# A helical minibinder against a DUF4406 domain protein

## The starting design and how it sat

The target was a DUF4406 domain-containing protein from Gammaproteobacteria, and the sequence used may be only one domain of it. The binder was a 77-residue helical minibinder. Every structure and every outcome on this page was computed; nothing was measured. Edit names give the old residue, its position in the binder and the new residue, in one-letter code.

Target: MARISRHKKVYIAGPMSGMVGENRREFHLAADVQRELGHVVLNPATLPAGLSEPEYMSICMPMLMCCDMIYLLDGWEDSNGAKAEYALAKKLGLLIVYQEGTDHEIALIGLGGRL

Starting design: DEEEEIKKLYKKMASVVKDREFREELSKLFGDDADEMLKNFFQAFYNHVKIFNEILPDDEELKELIERLEKLLKEFQ

Predicted starting complex, target first:
């Protein structure tokens, strides 16, 4: 039960297309929370705007496959890319964690103000 | 060890490529868009495993994965 089992590699998944700023602020906030928990984060919102969805998938699938955990932002069910990533994570046996409404915002407010 | 990390990664790729339920699940979620998504998944896997094969030329499981990906990619052409 080594310390390594507590440091997950986390992929952030969620809706981007058709949202204000492609929802990148929500991805970055979630990534910050996961890093404060001691995780290594692979965050697709670090990729530049202007890529097609096939181009995003070509880059992001290897990113996800390197991870131990997928963190699903609210609204992921309305995103083809996030649903594909969920399906892949499920087949690979990754730990699946949901934002569950406002929980990540509450955690970010606490971490951002006190950490 | 680089060889162990390569094997860990390509075995994850192989599990996805071999899983017809995954392809069916994507089709249920995305309808006609699933073919484009799967083509991109398998093309990215293929590009990576070709490089891995140069590093691990005697690995039979890796060779089988390459052959399976080549067959699948022909289905999307």
């Amino acid at each position: 039960m080594a310390r390594i089992s507590r440091h997950k590699k986390v992929y952030i998944a969620g809706p981007m297309s058709g949202m204000v700023g492609e929802n990148r602020r929500e991805f970055h906030l979630a990534a910050d929370v996961q890093r404060e928990l001691g995780h290594v984060v692979l965050n697709p919102a670090t990729l530049p705007a202007g890529l097609s969805e096939p181009e995003y998938m070509s880059i992001c699938m290897p990113m996800l496959m390197c991870c131990d955990m997928i963190y699903l932002l609210d609204g992921w069910e309305d995103s083809n890319g996030a649903k594909a990533e969920y399906a892949l994570a499920k087949k690979l046996g990754l730990l699946i964690v949901y934002q569950e409404g406002t929980d990540h915002e509450i955690a970010l407010i606490g971490l951002g103000g006190r950490l | 060890d680089e060889e162990e990390e390569i094997k860990k990664l390509y075995k994850k790729m192989a599990s996805v490529v071999k899983d017809r339920e995954f392809r069916e699940e994507l089709s249920k979620l995305f309808g006609d868009d699933a073919d484009e998504m799967l083509k991109n998944f398998f093309q990215a896997f293929y590009n990576h495993v070709k490089i891995f094969n140069e590093i691990l030329p005697d690995d039979e499981e890796l060779k089988e994965l390459i052959e399976r990906l080549e067959k699948l990619l022909k289905e999307f052409q």

The binder's first three helices faced two stretches of the target. One, rich in methionine and proline, ran from Glu53 to Met65. The other ran from Asn80 to Leu92 and mixed small or greasy residues with lysines.

On helix 1, Lys12 hydrogen-bonded to the backbone of target Met65, Met13 lay against the same methionine, and Val16 touched target Leu88. In the loop that followed, Asp19 formed a salt bridge with target Lys91. Helix 2 placed Phe22 over target Ala87, Leu88 and Lys91, Leu26 and Phe30 against target Ala84, and Leu29 beside target Lys83, while Glu25 paired with target Lys90. Helix 3 covered the methionine side: Met37 met target Glu53 and Asn80, Phe41 met target Met61, and Phe45 met target Met65.

Each mutant below was built on the template, meaning the best design up to that point, and compared with it.

## Helix 2 and its neighbours

The first mutant carried L29D + F30Y, two adjoining swaps on helix 2. Leu29 had rested on target Lys83, and Phe30 on target Asn80 and Ala84. The binder with L29D + F30Y was predicted to underperform the template, which stayed as it was. Neither new side chain could be placed with confidence. Both swaps added polarity where greasy side chains had met the target, a likely reason for the loss, but their shares could not be separated.

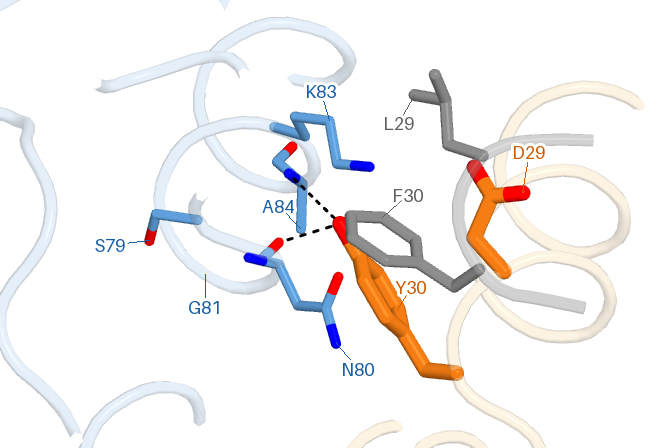
Close-up of L29D + F30Y near target Asn80, Lys83 and Ala84, with old side chains in gray, new ones in orange and the target's residues in blue. Here and below, any dashes link polar atoms that lie close in one sampled model; the text counts only contacts that most of the models share.

The next mutant combined L26M on helix 2 with F45M on helix 3. Leu26 had touched target Ala84, and Phe45 had touched target Met65. With L26M + F45M introduced, the modelled interaction strengthened by a large margin, and this mutant became the template. Met26 now reached target Met61, while Met45 kept its place against Met65. Lys12 hydrogen-bonded to the backbone of target Cys67, and Ser15 to that of target Lys91; Glu25 lost its salt bridge with Lys90. Methionine is greasy like the residues it replaced but differs in shape, so a better fit seems likely, with the credit shared.

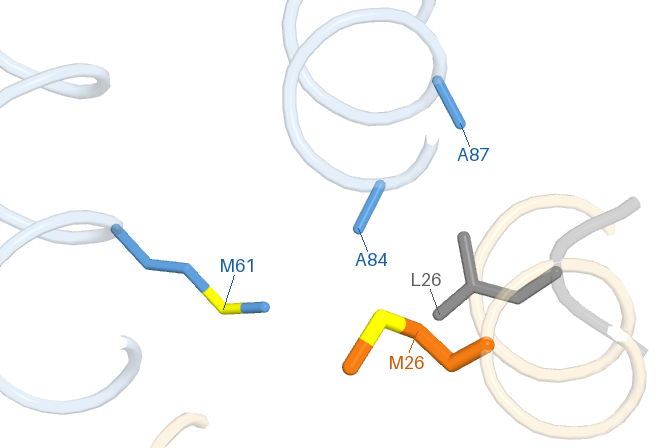
Close-up of L26M near target Met61, Ala84 and Ala87.

V16A + F30V followed. In the template, Val16 lay against target Leu88 and Leu92, and Phe30 against target Glu53, Asn80 and Ala84. On the matter of V16A + F30V, predicted binding suffered badly, and the template was kept. Ala16 made only slight contact with Leu88 and Lys91, Val30 kept only Asn80, and the whole pose shifted. Ser15 lost its hydrogen bond and Glu21 its salt bridge with target Lys91. Both swaps removed greasy bulk, which probably left the binder less firmly seated.

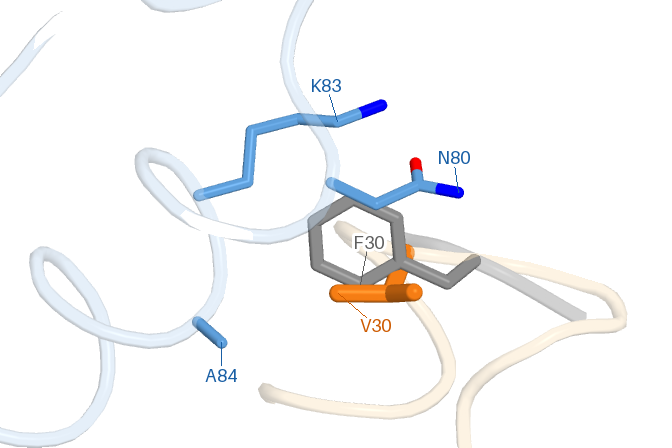
Close-up of F30V near target Asn80, Lys83 and Ala84, with the old binder laid onto the new pose.

## Helix 3, helix 1 and the tail

N40H was a single swap in the middle of helix 3, where Asn40 made only light contact with target Ser58. The binder with N40H was predicted to fall far short of the template, which did not change. Yet His40 gained a hydrogen bond to Ser58 and sat more fully against it, and Val16 picked up a contact with target Lys91. The contacts offer no explanation for so large a loss.

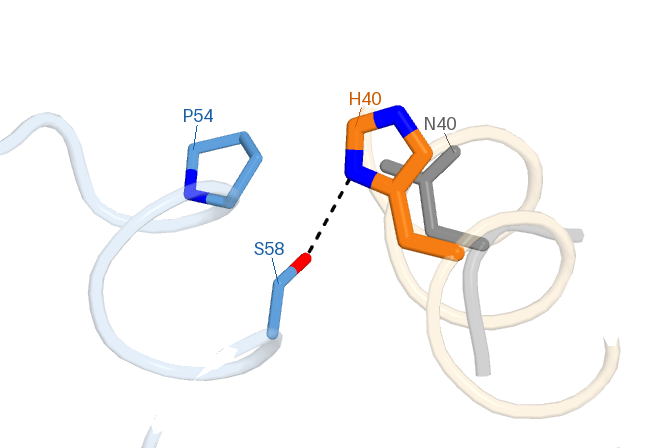
Close-up of N40H near target Pro54 and Ser58.

M13Y + F30V joined a helix 1 swap to one on helix 2. Met13 touched target Met65, while Phe30 spanned target Glu53, Asn80 and Ala84. Once M13Y + F30V was in place, the computed interaction weakened greatly, so the template carried on unchanged. Tyr13 still touched Met65, but Val30 held only Asn80. The pose shifted, and Phe22 left target Met61 for Lys91. The smaller, non-aromatic valine probably filled less of the space at position 30, though what the tyrosine contributed is unknown.

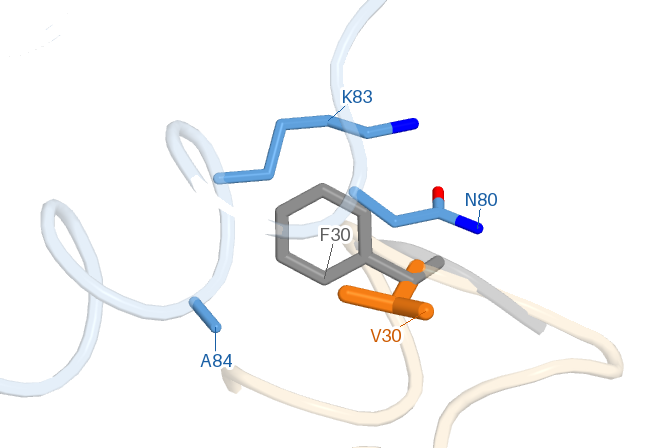
Close-up of F30V near target Asn80, Lys83 and Ala84, with the old binder laid onto the new pose.

V16I + F41I placed isoleucine on two helices. Val16 lay against target Leu88 and Leu92, and Phe41 against target Met61, Met65 and Leu88. On the matter of V16I + F41I, binding was expected to suffer severely, and the mutant was set aside. Ile16 kept both leucines, but Ile41 touched only target Met57. The pose moved, and the hydrogen bonds from Lys12 and Ser15 were lost. Isoleucine is smaller than phenylalanine and lacks its ring, which may explain the lost contacts at position 41.

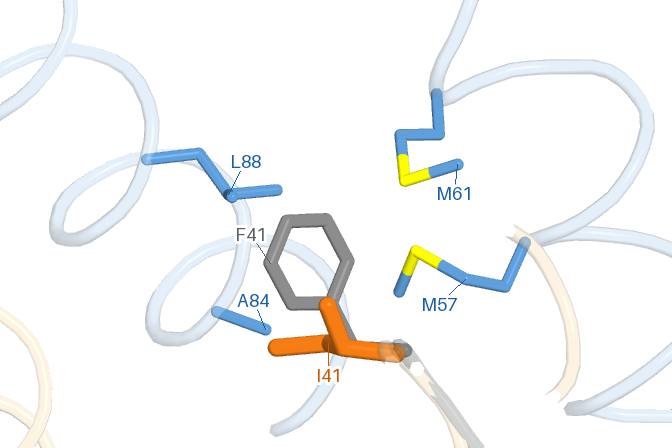
Close-up of F41I near target Met57, Met61, Ala84 and Leu88, with the old binder laid onto the new pose.

F76Y sat near the end of helix 4, where Phe76 had no steady contact with the target. The binder with F76Y was predicted to roughly match the template, which was retained. Tyr76 made no steady contact either. A swap this far from the interface would be expected to matter little.

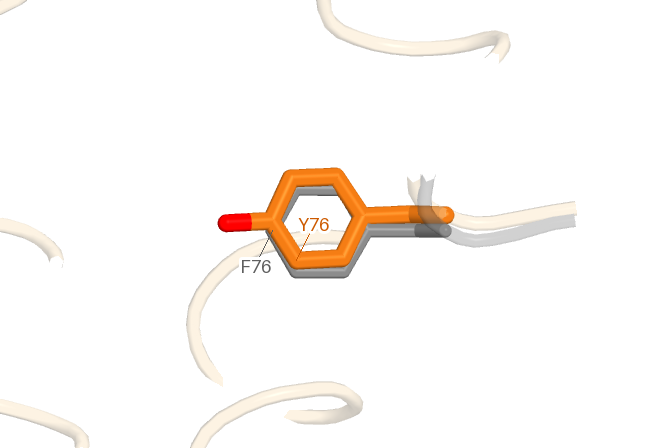
Close-up of F76Y, with no target residue close enough to be drawn.

## Helix 2 from Leu29 to Glu25

K18N + L29Y paired a helix 1 residue that had no steady target contact with one that was well engaged. Leu29 made a hydrogen bond through its own backbone to target Asn80, and lay against Asn80, Lys83 and Ala84. After K18N + L29Y, the modelled interaction was much weaker, and the template stood. Tyr29 nevertheless kept all of Leu29's contacts, and Asn18 made none. Met26 and Asp19 even gained contacts, with target Ala84 and Lys91. Nothing in the contacts accounts for the drop.

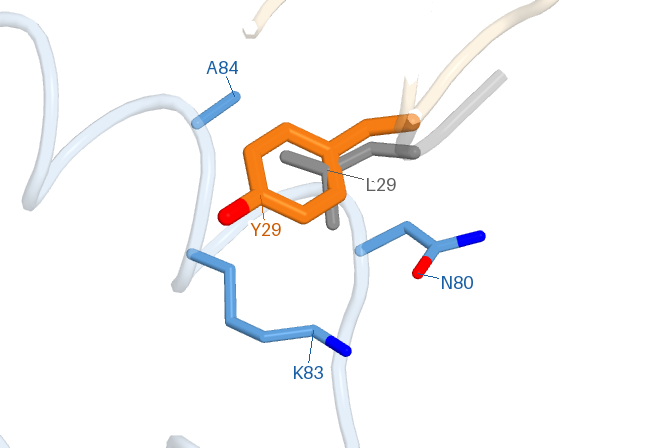
Close-up of L29Y near target Asn80, Lys83 and Ala84.

F30D changed Phe30 alone, the residue resting on target Glu53, Asn80 and Ala84. On the matter of F30D, predicted binding suffered heavily, and the earlier design remained the template. Asp30 could not be placed with any confidence. The swap exchanged a large greasy ring for a small negative charge in a spot that includes the target's own negative Glu53, so both lost bulk and repulsion are plausible causes.

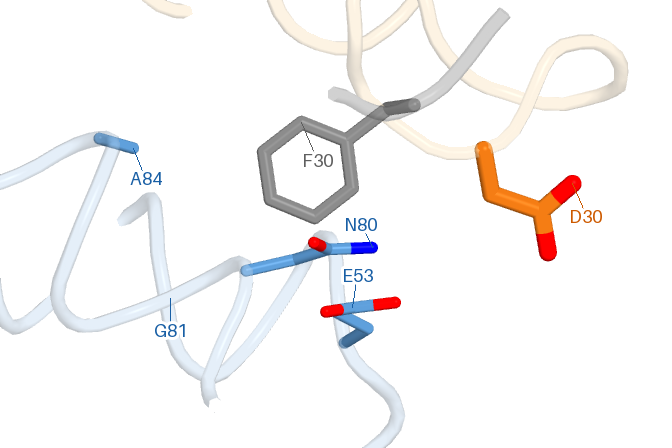
Close-up of F30D near target Glu53, Asn80, Gly81 and Ala84, with the variant laid onto the earlier design's pose.

E25I + H48K came next. Glu25 touched target Ala87, and His48, on helix 3, had no steady contact. The binder with E25I + H48K was predicted to outbind the template and took its place. Ile25 stayed against Ala87, and Lys48 still had no steady contact. A greasy side chain should suit alanine better than a charged one, but the two swaps were never separated, so the gain belongs to the pair.

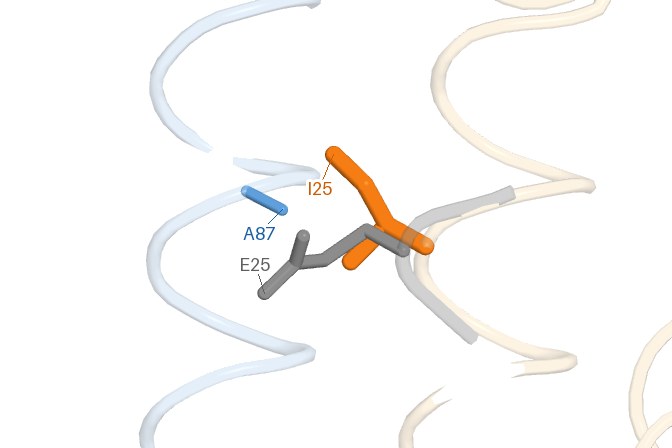
Close-up of E25I near target Ala87.

## Met37, Phe41 and Phe22

M37I was a lone swap at the start of helix 3, where Met37 touched target Glu53, Pro54 and Met57. With M37I in place, the interaction was predicted to weaken, and the template was not replaced. Ile37 kept Pro54 and Met57 but lost Glu53. Elsewhere, Asp19, Met26 and Phe30 each gained a contact. One lost touch, set against those gains, is a thin explanation, so the cause stays open.

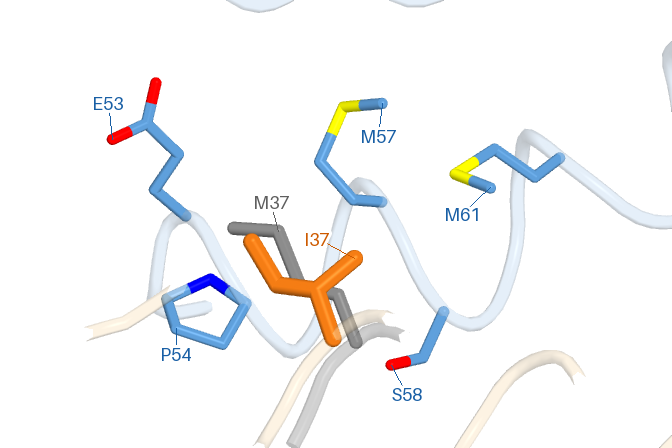
Close-up of M37I near target Glu53, Pro54, Met57, Ser58 and Met61.

E5Q + F41W combined a helix 1 residue without steady contact and the central phenylalanine of helix 3, which lay against target Met61, Pro62, Met65 and Leu88. On the matter of E5Q + F41W, computed binding suffered a large loss, leaving the template in place. Trp41 touched the same four residues, but Val16 lost target Leu88. Tryptophan is bulkier than phenylalanine and may have crowded its surroundings, though E5Q was also present.

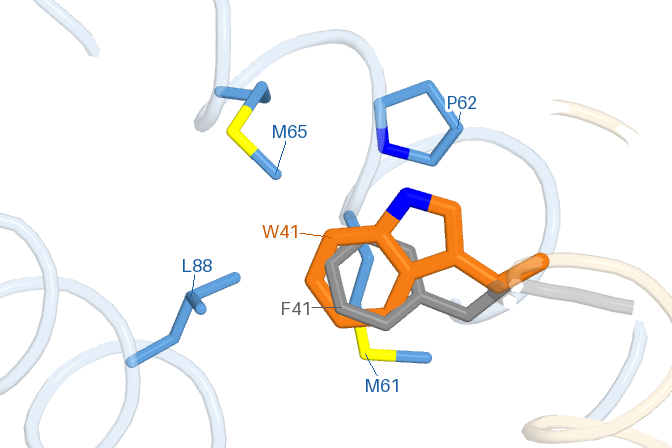
Close-up of F41W near target Met61, Pro62, Met65 and Leu88.

E21F + F22P altered two neighbours at the start of helix 2. Glu21 held a salt bridge with target Lys91, and Phe22 covered target Met61, Ala87 and Leu88. The binder with E21F + F22P was predicted to do far worse than the template, which was kept. Phe21 spread over Ala87, Leu88 and Lys91, but Pro22 had no steady contact. Ser15 lost its hydrogen bond, and Val16 and Phe41 each lost a leucine. Losing both a charge pair and a large ring probably cost more than the new phenylalanine returned.

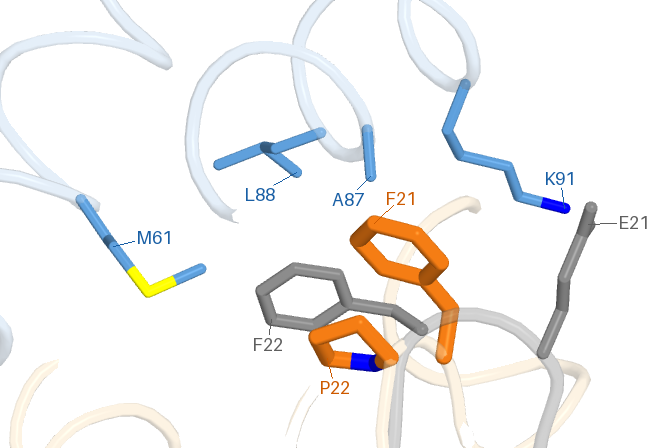
Close-up of E21F + F22P near target Met61, Ala87, Leu88 and Lys91, with the old binder laid onto the new pose.

## Helix 1 and the Pro62 side of helix 3

V16L enlarged Val16, which lay against target Leu88 and Leu92, and no other swap came with it. Once V16L was introduced, the modelled interaction weakened, and the template held. Leu16 touched target Met65, Leu88 and Lys91 but no longer Leu92. Ser15 lost its hydrogen bond to the Lys91 backbone, and Phe22 lost target Met61. The larger side chain may have unsettled its neighbours.

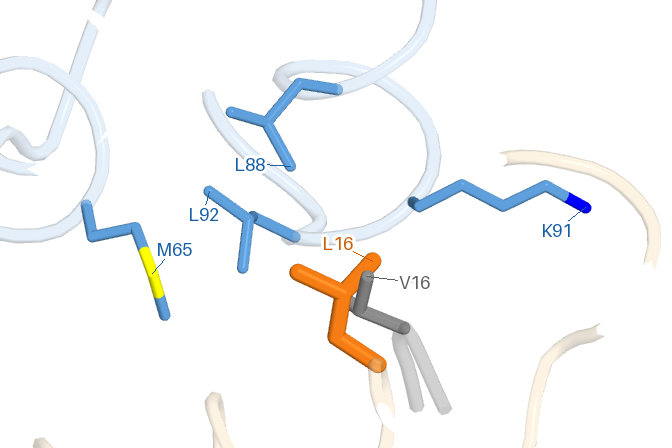
Close-up of V16L near target Met65, Leu88, Lys91 and Leu92.

A44H was another lone swap, on helix 3, where Ala44 had no steady target contact. On the matter of A44H, predicted binding improved, and the mutant became the template. His44 now rested against target Pro62. A larger, aromatic side chain could plausibly cover a proline that alanine was too small to reach.

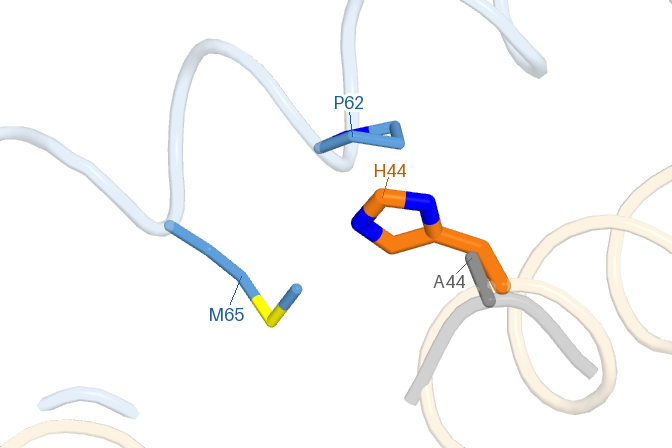
Close-up of A44H near target Pro62 and Met65.

K12Y + F41L changed both sides of the interface. Lys12 hydrogen-bonded to the backbone of target Cys67 and touched Leu92; Phe41 lay against target Met61, Pro62, Met65 and Leu88. The binder with K12Y + F41L was predicted to underperform the template, so neither swap was carried forward. Tyr12 touched Leu92 and Gly93 without the hydrogen bond, and Leu41 kept only Met61 and Leu88. Leucine's smaller, ringless side chain probably covered less, but the lost lysine may have mattered too.

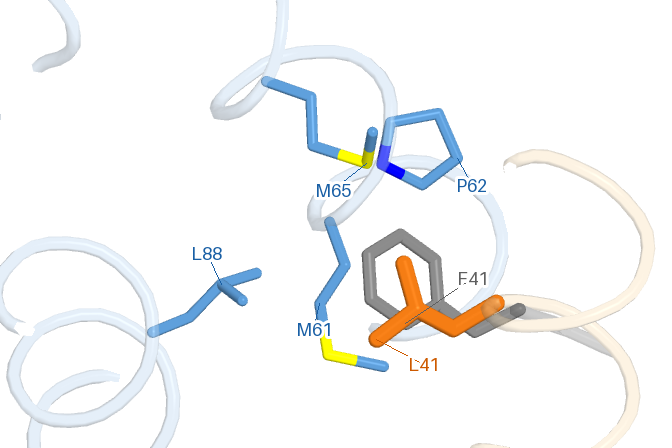
Close-up of F41L near target Met61, Pro62, Met65 and Leu88.

S15I + M37I brought back the isoleucine at position 37, now with a swap on helix 1. Ser15 hydrogen-bonded to the backbone of target Lys91, and Met37 touched target Glu53, Pro54 and Met57. With S15I + M37I, the computed interaction persisted about unaltered, and the template was left alone. Ile15 made only faint contact with Lys91, while Ile37 touched Pro54, Met57 and Met61. Met45 lost Met65, but Lys8 gained a salt bridge with target Asp68. Gains and losses may have roughly cancelled.

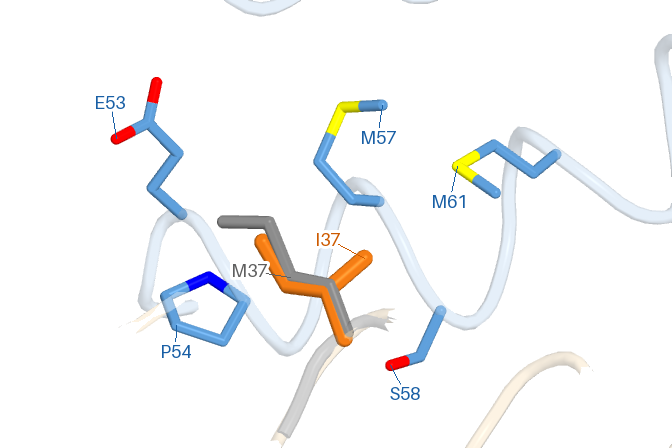
Close-up of M37I near target Glu53, Pro54, Met57, Ser58 and Met61.

S15H + M26L restored the starting design's leucine at position 26 and changed Ser15 again. Ser15 still held its hydrogen bond to the Lys91 backbone, and Met26 touched target Met61. On the matter of S15H + M26L, binding was predicted to suffer, and the template survived. His15 made little contact with Lys91, and Leu26 turned from Met61 to Ala84. The loss of the hydrogen bond and of the Met61 contact may both have contributed.

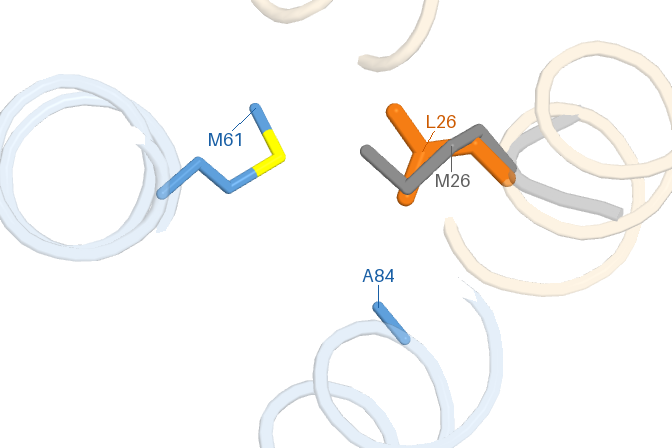
Close-up of M26L near target Met61 and Ala84.

## The best design overall

The best design was therefore the template that A44H had produced. It carried L26M, F45M, E25I, H48K and A44H, and was predicted to bind far better than the starting design, in a confidently modelled pose.

Best design: DEEEEIKKLYKKMASVVKDREFREIMSKLFGDDADEMLKNFFQHMYNKVKIFNEILPDDEELKELIERLEKLLKEFQ

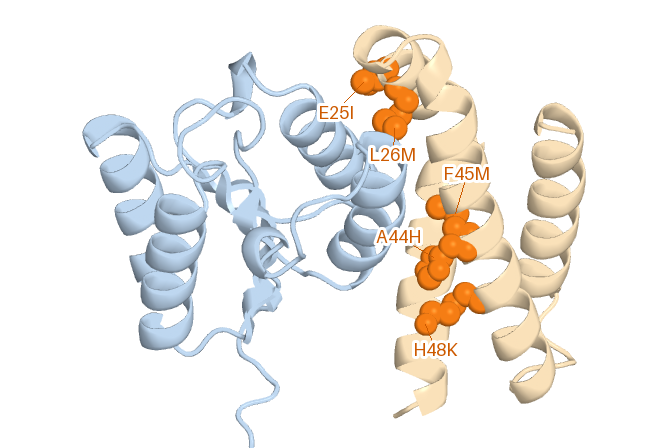
The whole final complex, with the target in pale blue, the binder in pale orange and the side chains that differ from the start as orange spheres.

## What this target wants from a binder

The predictions favored a greasy centre with polar contacts around it. Position 30 favored phenylalanine, against target Glu53, Asn80 and Ala84. Every mutant that changed it lost, and F30D did so alone. Position 41 also favored phenylalanine: isoleucine, leucine and tryptophan all appeared in losing mutants, though always with a second swap. Phe22 looked valuable too, on the evidence of one double mutant.

Medium-sized greasy residues suited the neighbouring positions. Valine was favored at 16, where leucine lost alone and alanine and isoleucine lost in company. Leucine was favored at 29, with similar doubt because both alternatives came in pairs. Methionine at 26 and 45 and isoleucine at 25 arrived in winning pairs, so their separate worth is unknown. Methionine at 37 beat isoleucine alone, but the double mutant with S15I drew level.

Around that centre, the predictions favored histidine at 44, beside target Pro62, and asparagine at 40, beside target Ser58. Lys12 and Ser15 supplied hydrogen bonds to the target's backbone, although S15I + M37I suggested that Ser15's was not indispensable. Acidic Asp19 and Glu21 suited the positive Lys91. Asp33, by contrast, sat near the target's like-charged Glu53, a possible weak point that no mutant addressed.

The clearest thing to avoid was a negative charge at position 30. Bulk lost at the centre was also a poor bet, and so was extra bulk at 16. Contacts alone were an unreliable guide: N40H gained them and L29Y kept them, yet both mutants were predicted to bind much less well.